# Reading a nanobody interface, substitution by substitution

The starting design is a 124-residue nanobody with no reliably predicted position on its target, an H-type lectin domain-containing protein from Fusobacterium mortiferum. All structures here are computed, and every effect on binding is a prediction drawn from them rather than a measurement.

Target sequence, possibly one domain of the protein: LGIEIKIGRLENITNAKTGKLIFSSPFIKKNIVVLTSQSLRTEKASNIDNILQVTNVTSTYFTYYSQDVGGVSGTMSFDWIAIGI

Starting nanobody: QVQLQESGGGLVQAGGSLRLSCAASGRTSSLSLVGWFRQAPGKEREFVAAVLLRGGSPYYADSVKGRFTISRDNAKNTVFLQMNSLKPEDTAVYYCAGGSSPVLTVNTDQYPYWGKGTQVTVSS

Folding the sequences together gives this model.
């Protein structure tokens, strides 16, 4: 009963590459939604020209892909929340 | 700021066992994630296993699941890879890698610290 919630953050991920993040423990619930928010932990604004997509979600991990659409190479960071219902 | 040193590699016959060690030194308070990767000649470096130093279940690549066990001794800042039932396909340079991620990941971009590697050779 209830909702399972897991949260975390990845920093400085490589663009144009599939990544996989493993949950610290598997979800018991089968219906899992992952939400992400791209974020820098700084008050200075910067150009934000990455698109981050969650590409697959399982009870043990999710995969993601980040693409630089502005043509400027670099890294990006994001917070994530995974909710099992 | 973190130095990682592998040991325990060598030559072993198929079906045998080896235990690799990864000793961490330096600013180990920032080290949260330790993993093992391997690279065979002419191939890309691949993920083998990883563990969070503060606890939780390890994660293994499918090719080694059931044969390899990663473990840690936090008091000695050391992570181990027990490799059983070795196959010629396991022949590679094995690297210990570390990072500050609070979550497990297979992606090398989350492991800024790398050891120099130790050779494992499995003869048929």
């Amino acid at each position: 009963l209830g909702i399972e919630i897991k949260i975390g953050r990845l920093e400085n991920i490589t663009n144009a590459k599939t990544g996989k993040l493993i949950f610290s423990s598997p979800f018991i619930k089968k219906n899992i939604v992952v939400l992400t928010s791209q974020s820098l932990r700084t008050e200075k604004a910067s150009n934000i020209d990455n698109i981050l997509q969650v590409t697959n979600v399982t009870s043990t991990y999710f995969t993601y892909y980040s693409q630089d659409v502005g043509g400027v190479s670099g890294t990006m960071s994001f917070d994530w929340i995974a909710i099992g219902i | 700021q973190v130095q990682l040193q592998e040991s325990g590699g060598g030559l072993v016959q198929a079906g045998g066992s080896l235990r690799l060690s990864c000793a961490a030194s330096g600013r180990t308070s920032s080290l949260s994630l330790v993993g093992w990767f391997r690279q065979a000649p002419g191939k890309e470096r691949e993920f083998v296993a990883a563990v969070l130093l503060r606890g939780g279940s390890p994660y293994y690549a499918d090719s080694v699941k059931g044969r390899f066990t990663i473990s840690r001794d936090n008091a000695k800042n050391t992570v181990f890879l027990q490799m059983n039932s070795l196959k010629p396909e396991d022949t590679a340079v094995y690297y210990c890698a570390g990072g500050s991620s609070p979550v497990l990941t297979v992606n090398t971009d989350q492991y800024p610290y790398w050891g120099k590697g130790t050779q494992v050779t499995v003869s048929s």

Numbering runs sequentially along each chain, without an antibody numbering scheme. Substitutions are always in the binder, whose variable loops are called CDRs. Each variant is built from, and compared with, the baseline: the best design so far.

## Tyrosine 59 to valine, leucine 104 to aspartate, valine 106 to phenylalanine

Q: Are these three substitutions likely to strengthen binding?

A: No, they are predicted to weaken it. CDR2 loses an aromatic ring, while CDR3 gains a ring and a negative charge. Neither design has a dependable placement, so contacts cannot explain the decline.

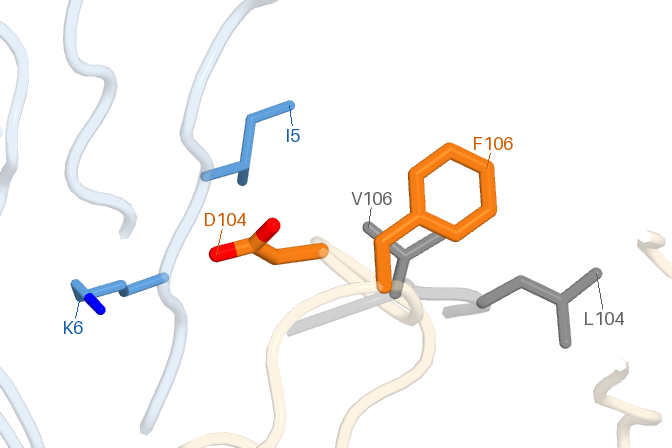
Leucine 104 to aspartate and valine 106 to phenylalanine are overlaid near target Ile5 and Lys6, with old side chains gray, new ones orange and target residues blue. Here and below, any dashes link polar atoms that lie close in one sampled model; the text follows the consensus of the predictions, so the two can differ.

## Tyrosine 59 to serine

Q: True or false: compared with the baseline, serine here changes binding very little.

A: False; predicted binding deteriorates. Serine keeps a hydroxyl at this CDR2 position but lacks the ring. That suggests the ring is useful, though there is no settled interface to show how.

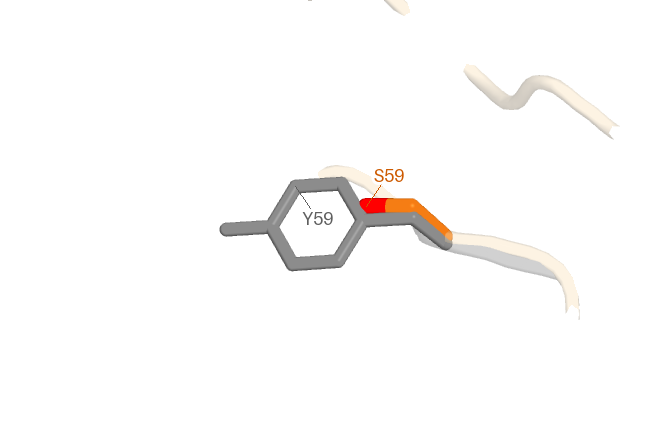
Tyrosine 59 to serine is overlaid, with no target residue close enough to draw.

## Serine 101 to leucine, threonine 105 to tyrosine, threonine 108 to asparagine

Q: Is binding gained or reduced with this trio?

A: Reduced, in the prediction. Two small CDR3 side chains become much bulkier and a third becomes an amide. The binder's placement stays uncertain, and no single substitution can be blamed.

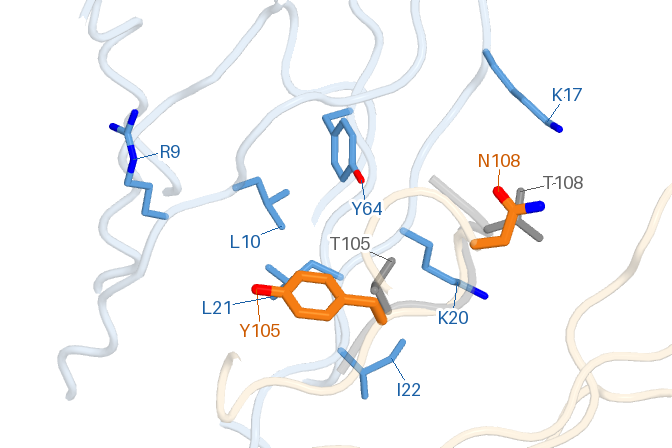
Threonine 105 to tyrosine and threonine 108 to asparagine appear with target Leu10, Lys17, Leu21 and Tyr64.

## Aspartate 109 to valine, glutamine 110 to methionine

Q: Is this pair likely to strengthen binding?

A: No, weaker binding is expected. Two polar CDR3 side chains turn hydrophobic, giving up hydrogen-bonding groups, but neither model is firm enough to identify any partners.

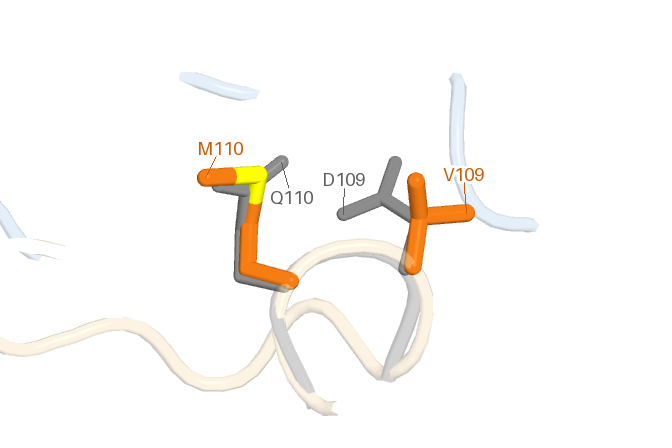
Aspartate 109 to valine and glutamine 110 to methionine are overlaid, with no target residue near enough to show.

## Aspartate 109 to glutamate

Q: True or false: this substitution makes little difference to binding.

A: False; computed binding worsens. Glutamate keeps the charge and adds one carbon, so length may matter at this CDR3 position, although no trustworthy contacts confirm it. The starting design remains the baseline.

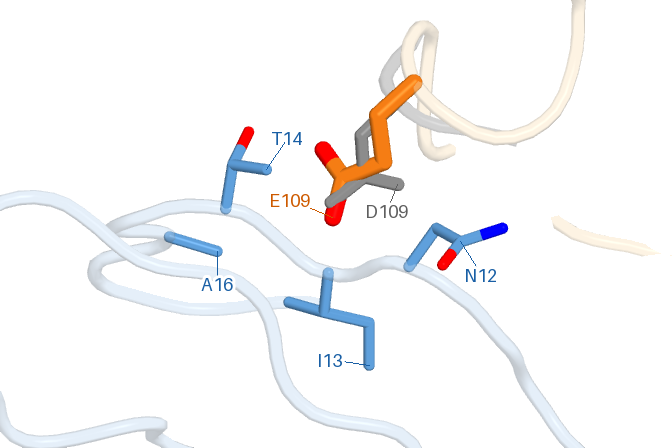
Aspartate 109 to glutamate appears with target Asn12, Ile13, Thr14 and Ala16.

## Threonine 105 to valine

Q: Is binding gained or reduced with valine here?

A: Gained, by prediction, and this variant becomes the baseline. The binder now takes a well-defined position, with its CDR3 Val105 resting against Leu10 and Leu21 in the target's strands.

Valine has nearly the shape of threonine, with a methyl in place of the hydroxyl. Leucine side chains offer a hydroxyl no hydrogen-bond partner, so a compact, fully nonpolar residue probably suits this patch better.

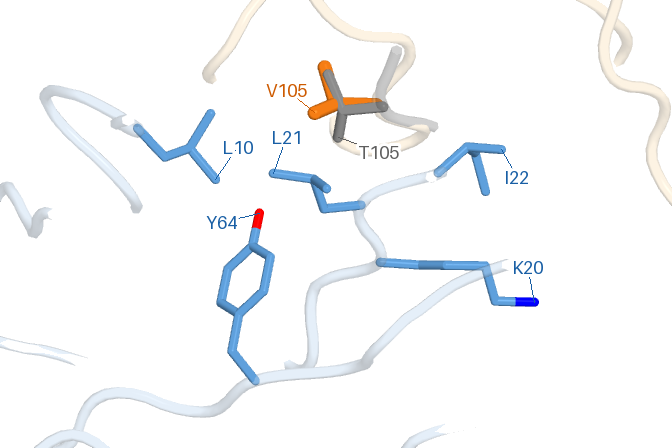
Threonine 105 to valine appears with target Leu10, Leu21 and Tyr64.

## Leucine 104 to arginine, asparagine 107 to leucine, aspartate 109 to tyrosine

Q: Are these CDR3 substitutions likely to strengthen binding?

A: No, they are predicted to weaken it greatly, and the defined placement disappears. In the baseline, binder Leu104 lies against target Ile22, and their backbones share a hydrogen bond. Binder Asn107 bonds to the backbone of target Thr18 and Lys20 and touches Gly19. Binder Asp109 touches target Ile13 and Thr14, bonding to the latter's side chain and backbone. Disturbing any of these sites could contribute.

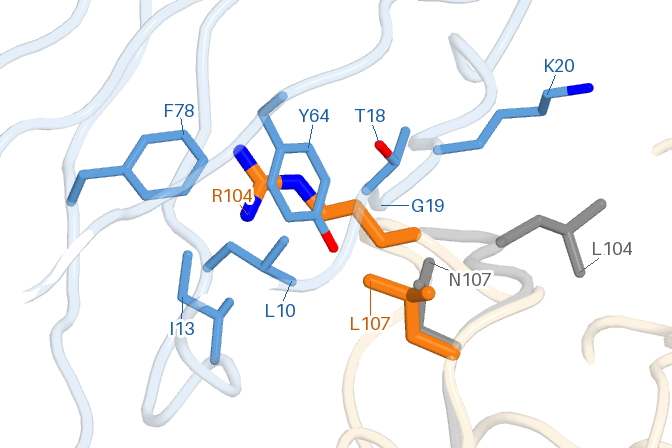
Leucine 104 to arginine and asparagine 107 to leucine are overlaid near target Thr18, Gly19, Lys20 and Tyr64.

## Valine 106 to aspartate

Q: True or false: aspartate here leaves binding much as it is.

A: False; predicted binding deteriorates sharply. Binder Val106 leans on target Lys20, and their backbones are hydrogen-bonded. An acid beside a lysine might seem attractive, yet the variant has no reliable placement. Valine's branched shape, which favors an extended backbone, may matter more than a possible charge pair.

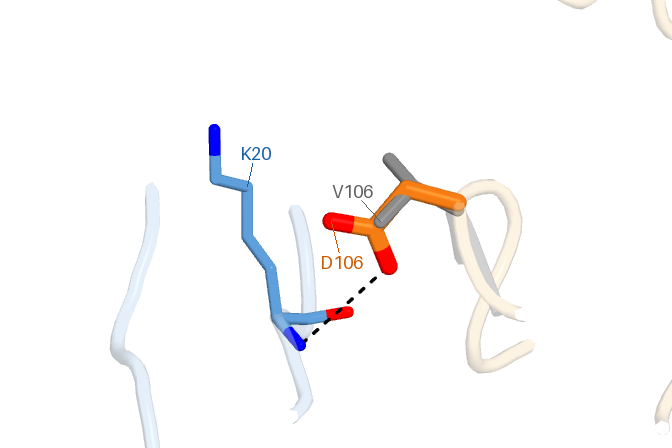
Valine 106 to aspartate appears with target Lys20.

## Valine 106 to tryptophan, glutamine 110 to valine

Q: Is binding gained or reduced with this pair?

A: Greatly reduced in the model, which no longer places the binder with confidence. A large double ring replaces the valine beside target Lys20, and binder position 110 loses the amide that bonds to the backbone of target Glu11. Either change could be responsible.

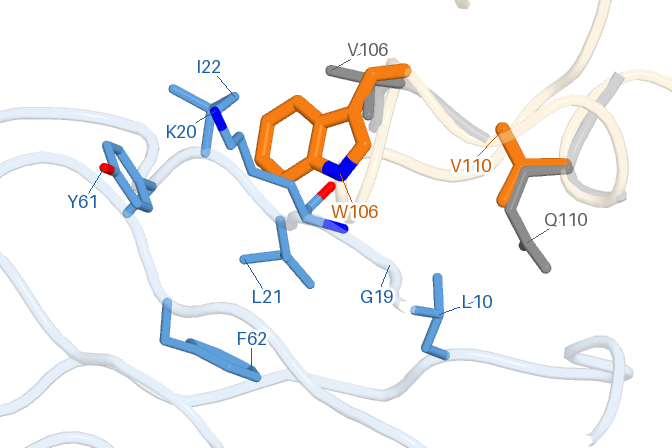
Valine 106 to tryptophan and glutamine 110 to valine are overlaid near target Leu10, Lys20 and Ile22.

## Leucine 104 to isoleucine

Q: Is isoleucine here likely to strengthen binding?

A: Yes, that is the prediction, and Ile104 joins Val105 in the baseline. Like leucine, it rests on target Ile22 and pairs with its backbone. Elsewhere, binder Tyr59 stops packing against target Lys20, and binder Val105 against target Leu10, so the contacts do not explain the gain. One possibility is that isoleucine, which branches at the beta carbon next to the backbone, steadies a strand-like shape in CDR3.

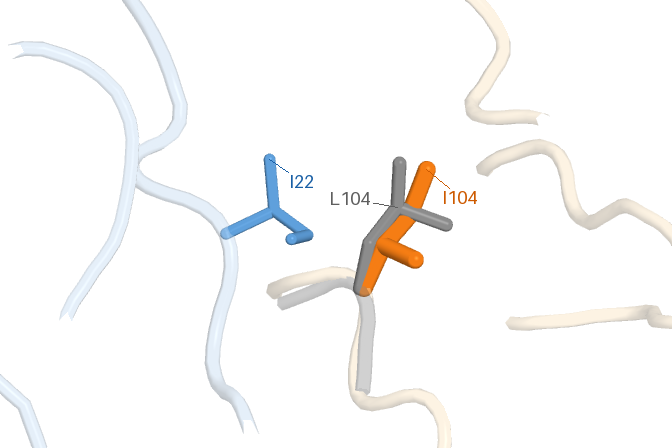
Leucine 104 to isoleucine appears with target Ile22.

## Valine 106 to tyrosine

Q: True or false: compared with the baseline, tyrosine here changes binding very little.

A: False; modelled binding falls steeply. Valine's packing and backbone bond with target Lys20 give way to an uncertain arrangement. Aspartate and tyrosine differ widely in chemistry, but both lack valine's compact, beta-branched shape, which may be what this position needs.

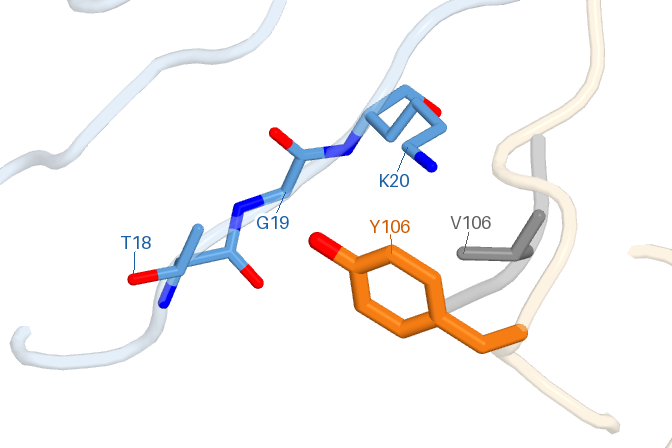
Valine 106 to tyrosine appears with target Thr18, Gly19 and Lys20.

## Asparagine 107 to alanine

Q: Is binding gained or reduced with alanine here?

A: Neither; it is predicted to stay about the same, and the baseline keeps Asn107. Alanine gives up the hydrogen bonds to the backbone of target Thr18 and Lys20, and only grazes target Thr18, Gly19 and Tyr64. Binder Asp109 also loses its packing against target Ile13. Asparagine's bonds may do little more than repay the cost of shedding water.

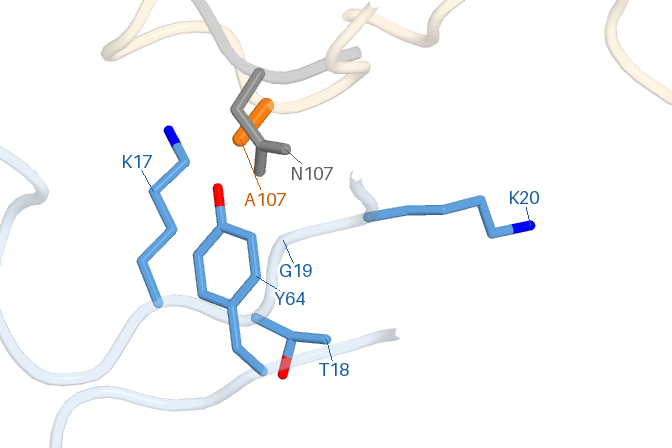
Asparagine 107 to alanine appears with target Thr18, Gly19, Lys20 and Tyr64.

## Serine 100 to arginine

Q: Is arginine here likely to strengthen binding?

A: No, the expected effect is roughly neutral, and Ser100 stays. Neither side chain makes lasting contact with the target, which probably explains why this CDR3 position tolerates added bulk and charge.

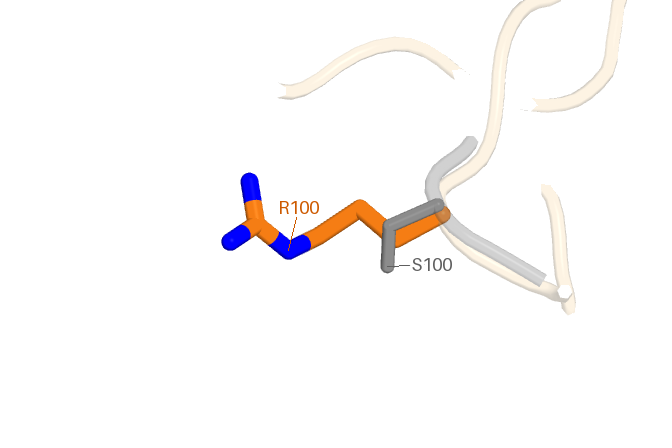
Serine 100 to arginine appears with no target residue close enough to draw.

## Tyrosine 59 to arginine, asparagine 107 to serine, aspartate 109 to tyrosine

Q: True or false: together, these substitutions hardly alter binding.

A: False; predicted binding is far worse, with no settled placement. Baseline Tyr59 hydrogen-bonds to target Lys20 and lies against target Ile22, while binder Asp109 bonds to target Thr14. Since position 107 tolerates losing its bonds with alanine, suspicion falls more on the other two substitutions, though neither is isolated.

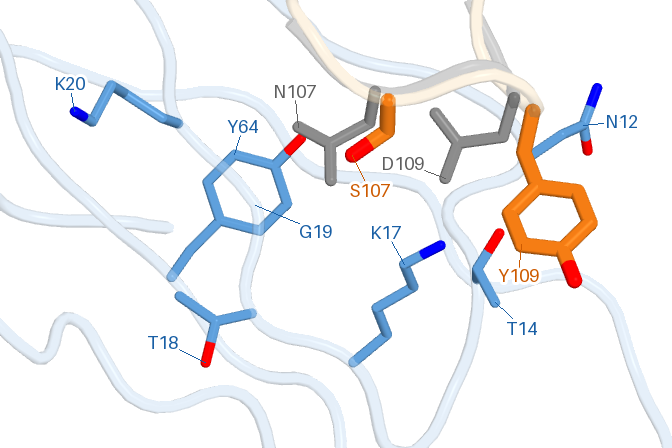
Asparagine 107 to serine and aspartate 109 to tyrosine are overlaid near target Asn12, Thr14, Thr18 and Lys20.

## Glutamine 110 to valine

Q: Is binding gained or reduced with this substitution alone?

A: Reduced, by a large predicted margin, and the binder's position becomes uncertain. Binder Gln110 reaches the backbone of target Glu11 with a hydrogen bond that valine's short, nonpolar side chain cannot make, so that bond may be an anchor. It also follows that the earlier loss with this substitution and tryptophan 106 cannot be pinned on the tryptophan.

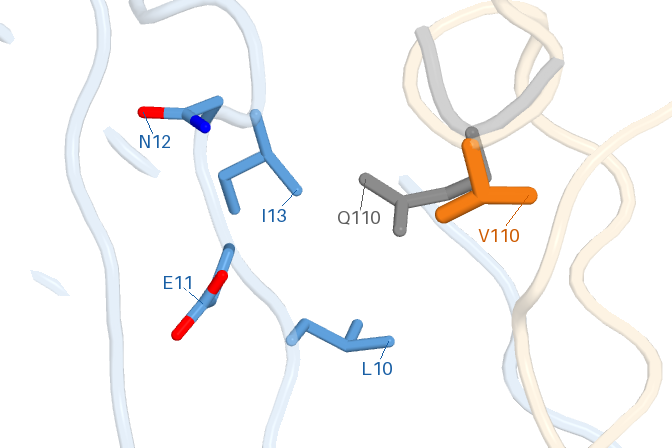
Glutamine 110 to valine appears with target Leu10, Glu11, Asn12 and Ile13.

## Proline 58 to threonine, proline 102 to aspartate, valine 106 to threonine

Q: Is this combination likely to strengthen binding?

A: Yes, stronger binding is predicted, and all three substitutions enter the baseline. Binder Thr106, beta-branched like valine, preserves the packing and backbone bond with target Lys20. Positions 58 in CDR2 and 102 in CDR3 have no consistent target contact before or after, and binder Asn107 loses its contacts with target Gly19 and Lys20.

These contacts leave the gain unexplained. Removing prolines might let the loops adjust, but no substitution earns the credit alone.

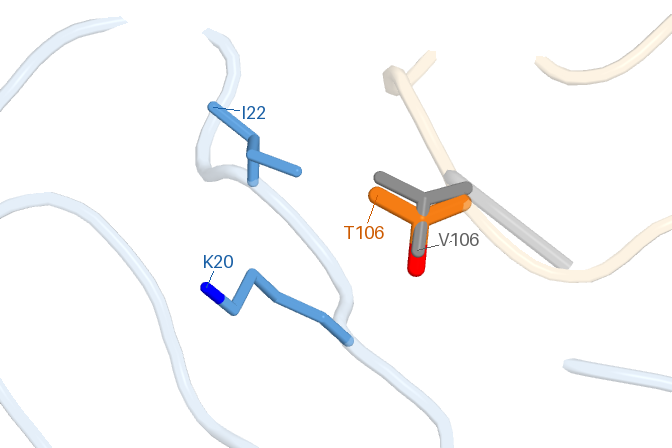
Valine 106 to threonine appears with target Lys20 and Ile22.

## Serine 57 to arginine, threonine 106 to serine

Q: True or false: this pair changes binding very little.

A: False; computed binding deteriorates, and the baseline stands. In CDR2, Ser57 only brushes target Ser24, whereas Arg57 bonds to the backbone of target Phe23 and rests on Pro26. Binder Glu44 gains a salt bridge with target Lys17, and binder Asn107 regains its bond to target Lys20.

However, binder Ser106 keeps only the backbone bond with that lysine and loses the packing. Losing the branch may outweigh the added contacts, though arginine could carry its own cost.

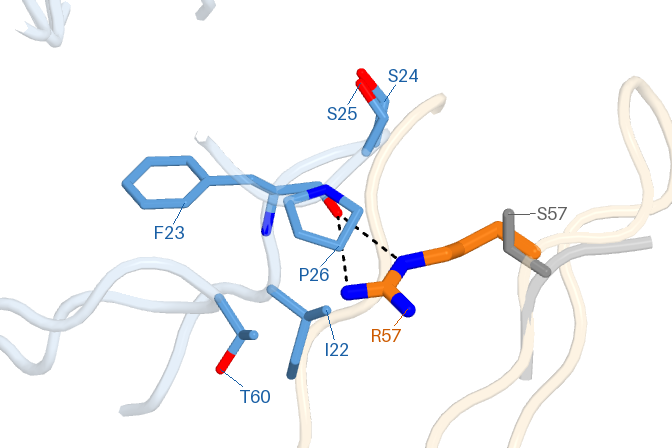
Serine 57 to arginine appears with target Phe23, Ser24 and Pro26.

## Glycine 55 to serine, serine 101 to leucine

Q: Is binding gained or reduced with these two substitutions?

A: Gained, according to the prediction, and both are kept. Binder Ser101 has no regular partner on the target, but Leu101 settles against target Leu10, plausibly extending the hydrophobic interface. Position 55 in CDR2 makes no stable target contact either way, while binder Leu52 gains packing against target Ser24. Leucine cannot take sole credit: it is never tested alone, and its earlier combination fares worse than the starting design.

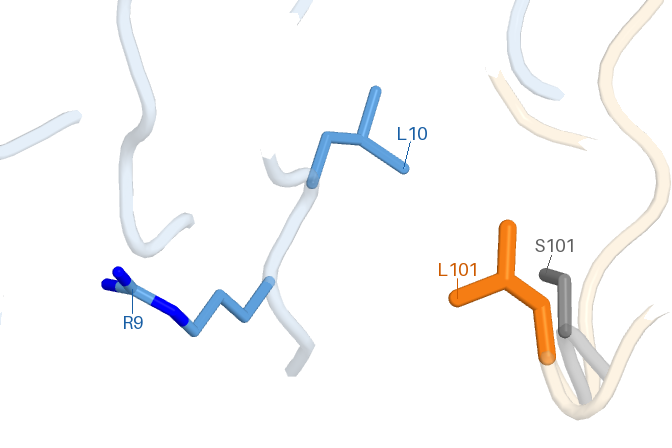
Serine 101 to leucine appears with target Arg9 and Leu10.

## What this target wants from a binder

The best design overall carries Ser55, Thr58, Leu101, Asp102, Ile104, Val105 and Thr106. It has a confidently modelled interface and is predicted to bind far better than the start.

Final nanobody: QVQLQESGGGLVQAGGSLRLSCAASGRTSSLSLVGWFRQAPGKEREFVAAVLLRSGSTYYADSVKGRFTISRDNAKNTVFLQMNSLKPEDTAVYYCAGGSLDVIVTNTDQYPYWGKGTQVTVSS

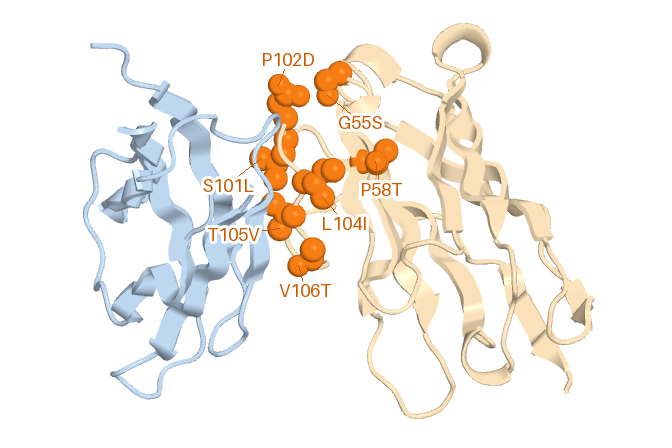
The whole final complex shows the target in pale blue and the binder in pale orange, with side chains that differ from the start as orange spheres.

The predictions favor a CDR3 that runs along the target's strand, with binder positions 104 and 106 pairing with the backbone of target Ile22 and Lys20. Beta-branched side chains suit this stretch: isoleucine at 104, nonpolar valine at 105, and threonine or valine at 106. Binder Val103 and Val105 cover target Leu21, while binder Leu101 meets target Leu10.

They also favor keeping the polar contacts from binder Asp109 to target Thr14 and from binder Gln110 to the backbone of target Glu11. In CDR2, aromatic Tyr59 engages target Lys20 and Ile22, while binder Leu52 and Ser57 contact target Ser24. Framework Glu44 adds a salt bridge to target Lys17. Binder positions 100 and 107 appear more forgiving.

The predictions argue against aspartate or tyrosine at binder position 106 and valine at 110. With less structural support, they also disfavor serine at 59 and the longer glutamate at 109.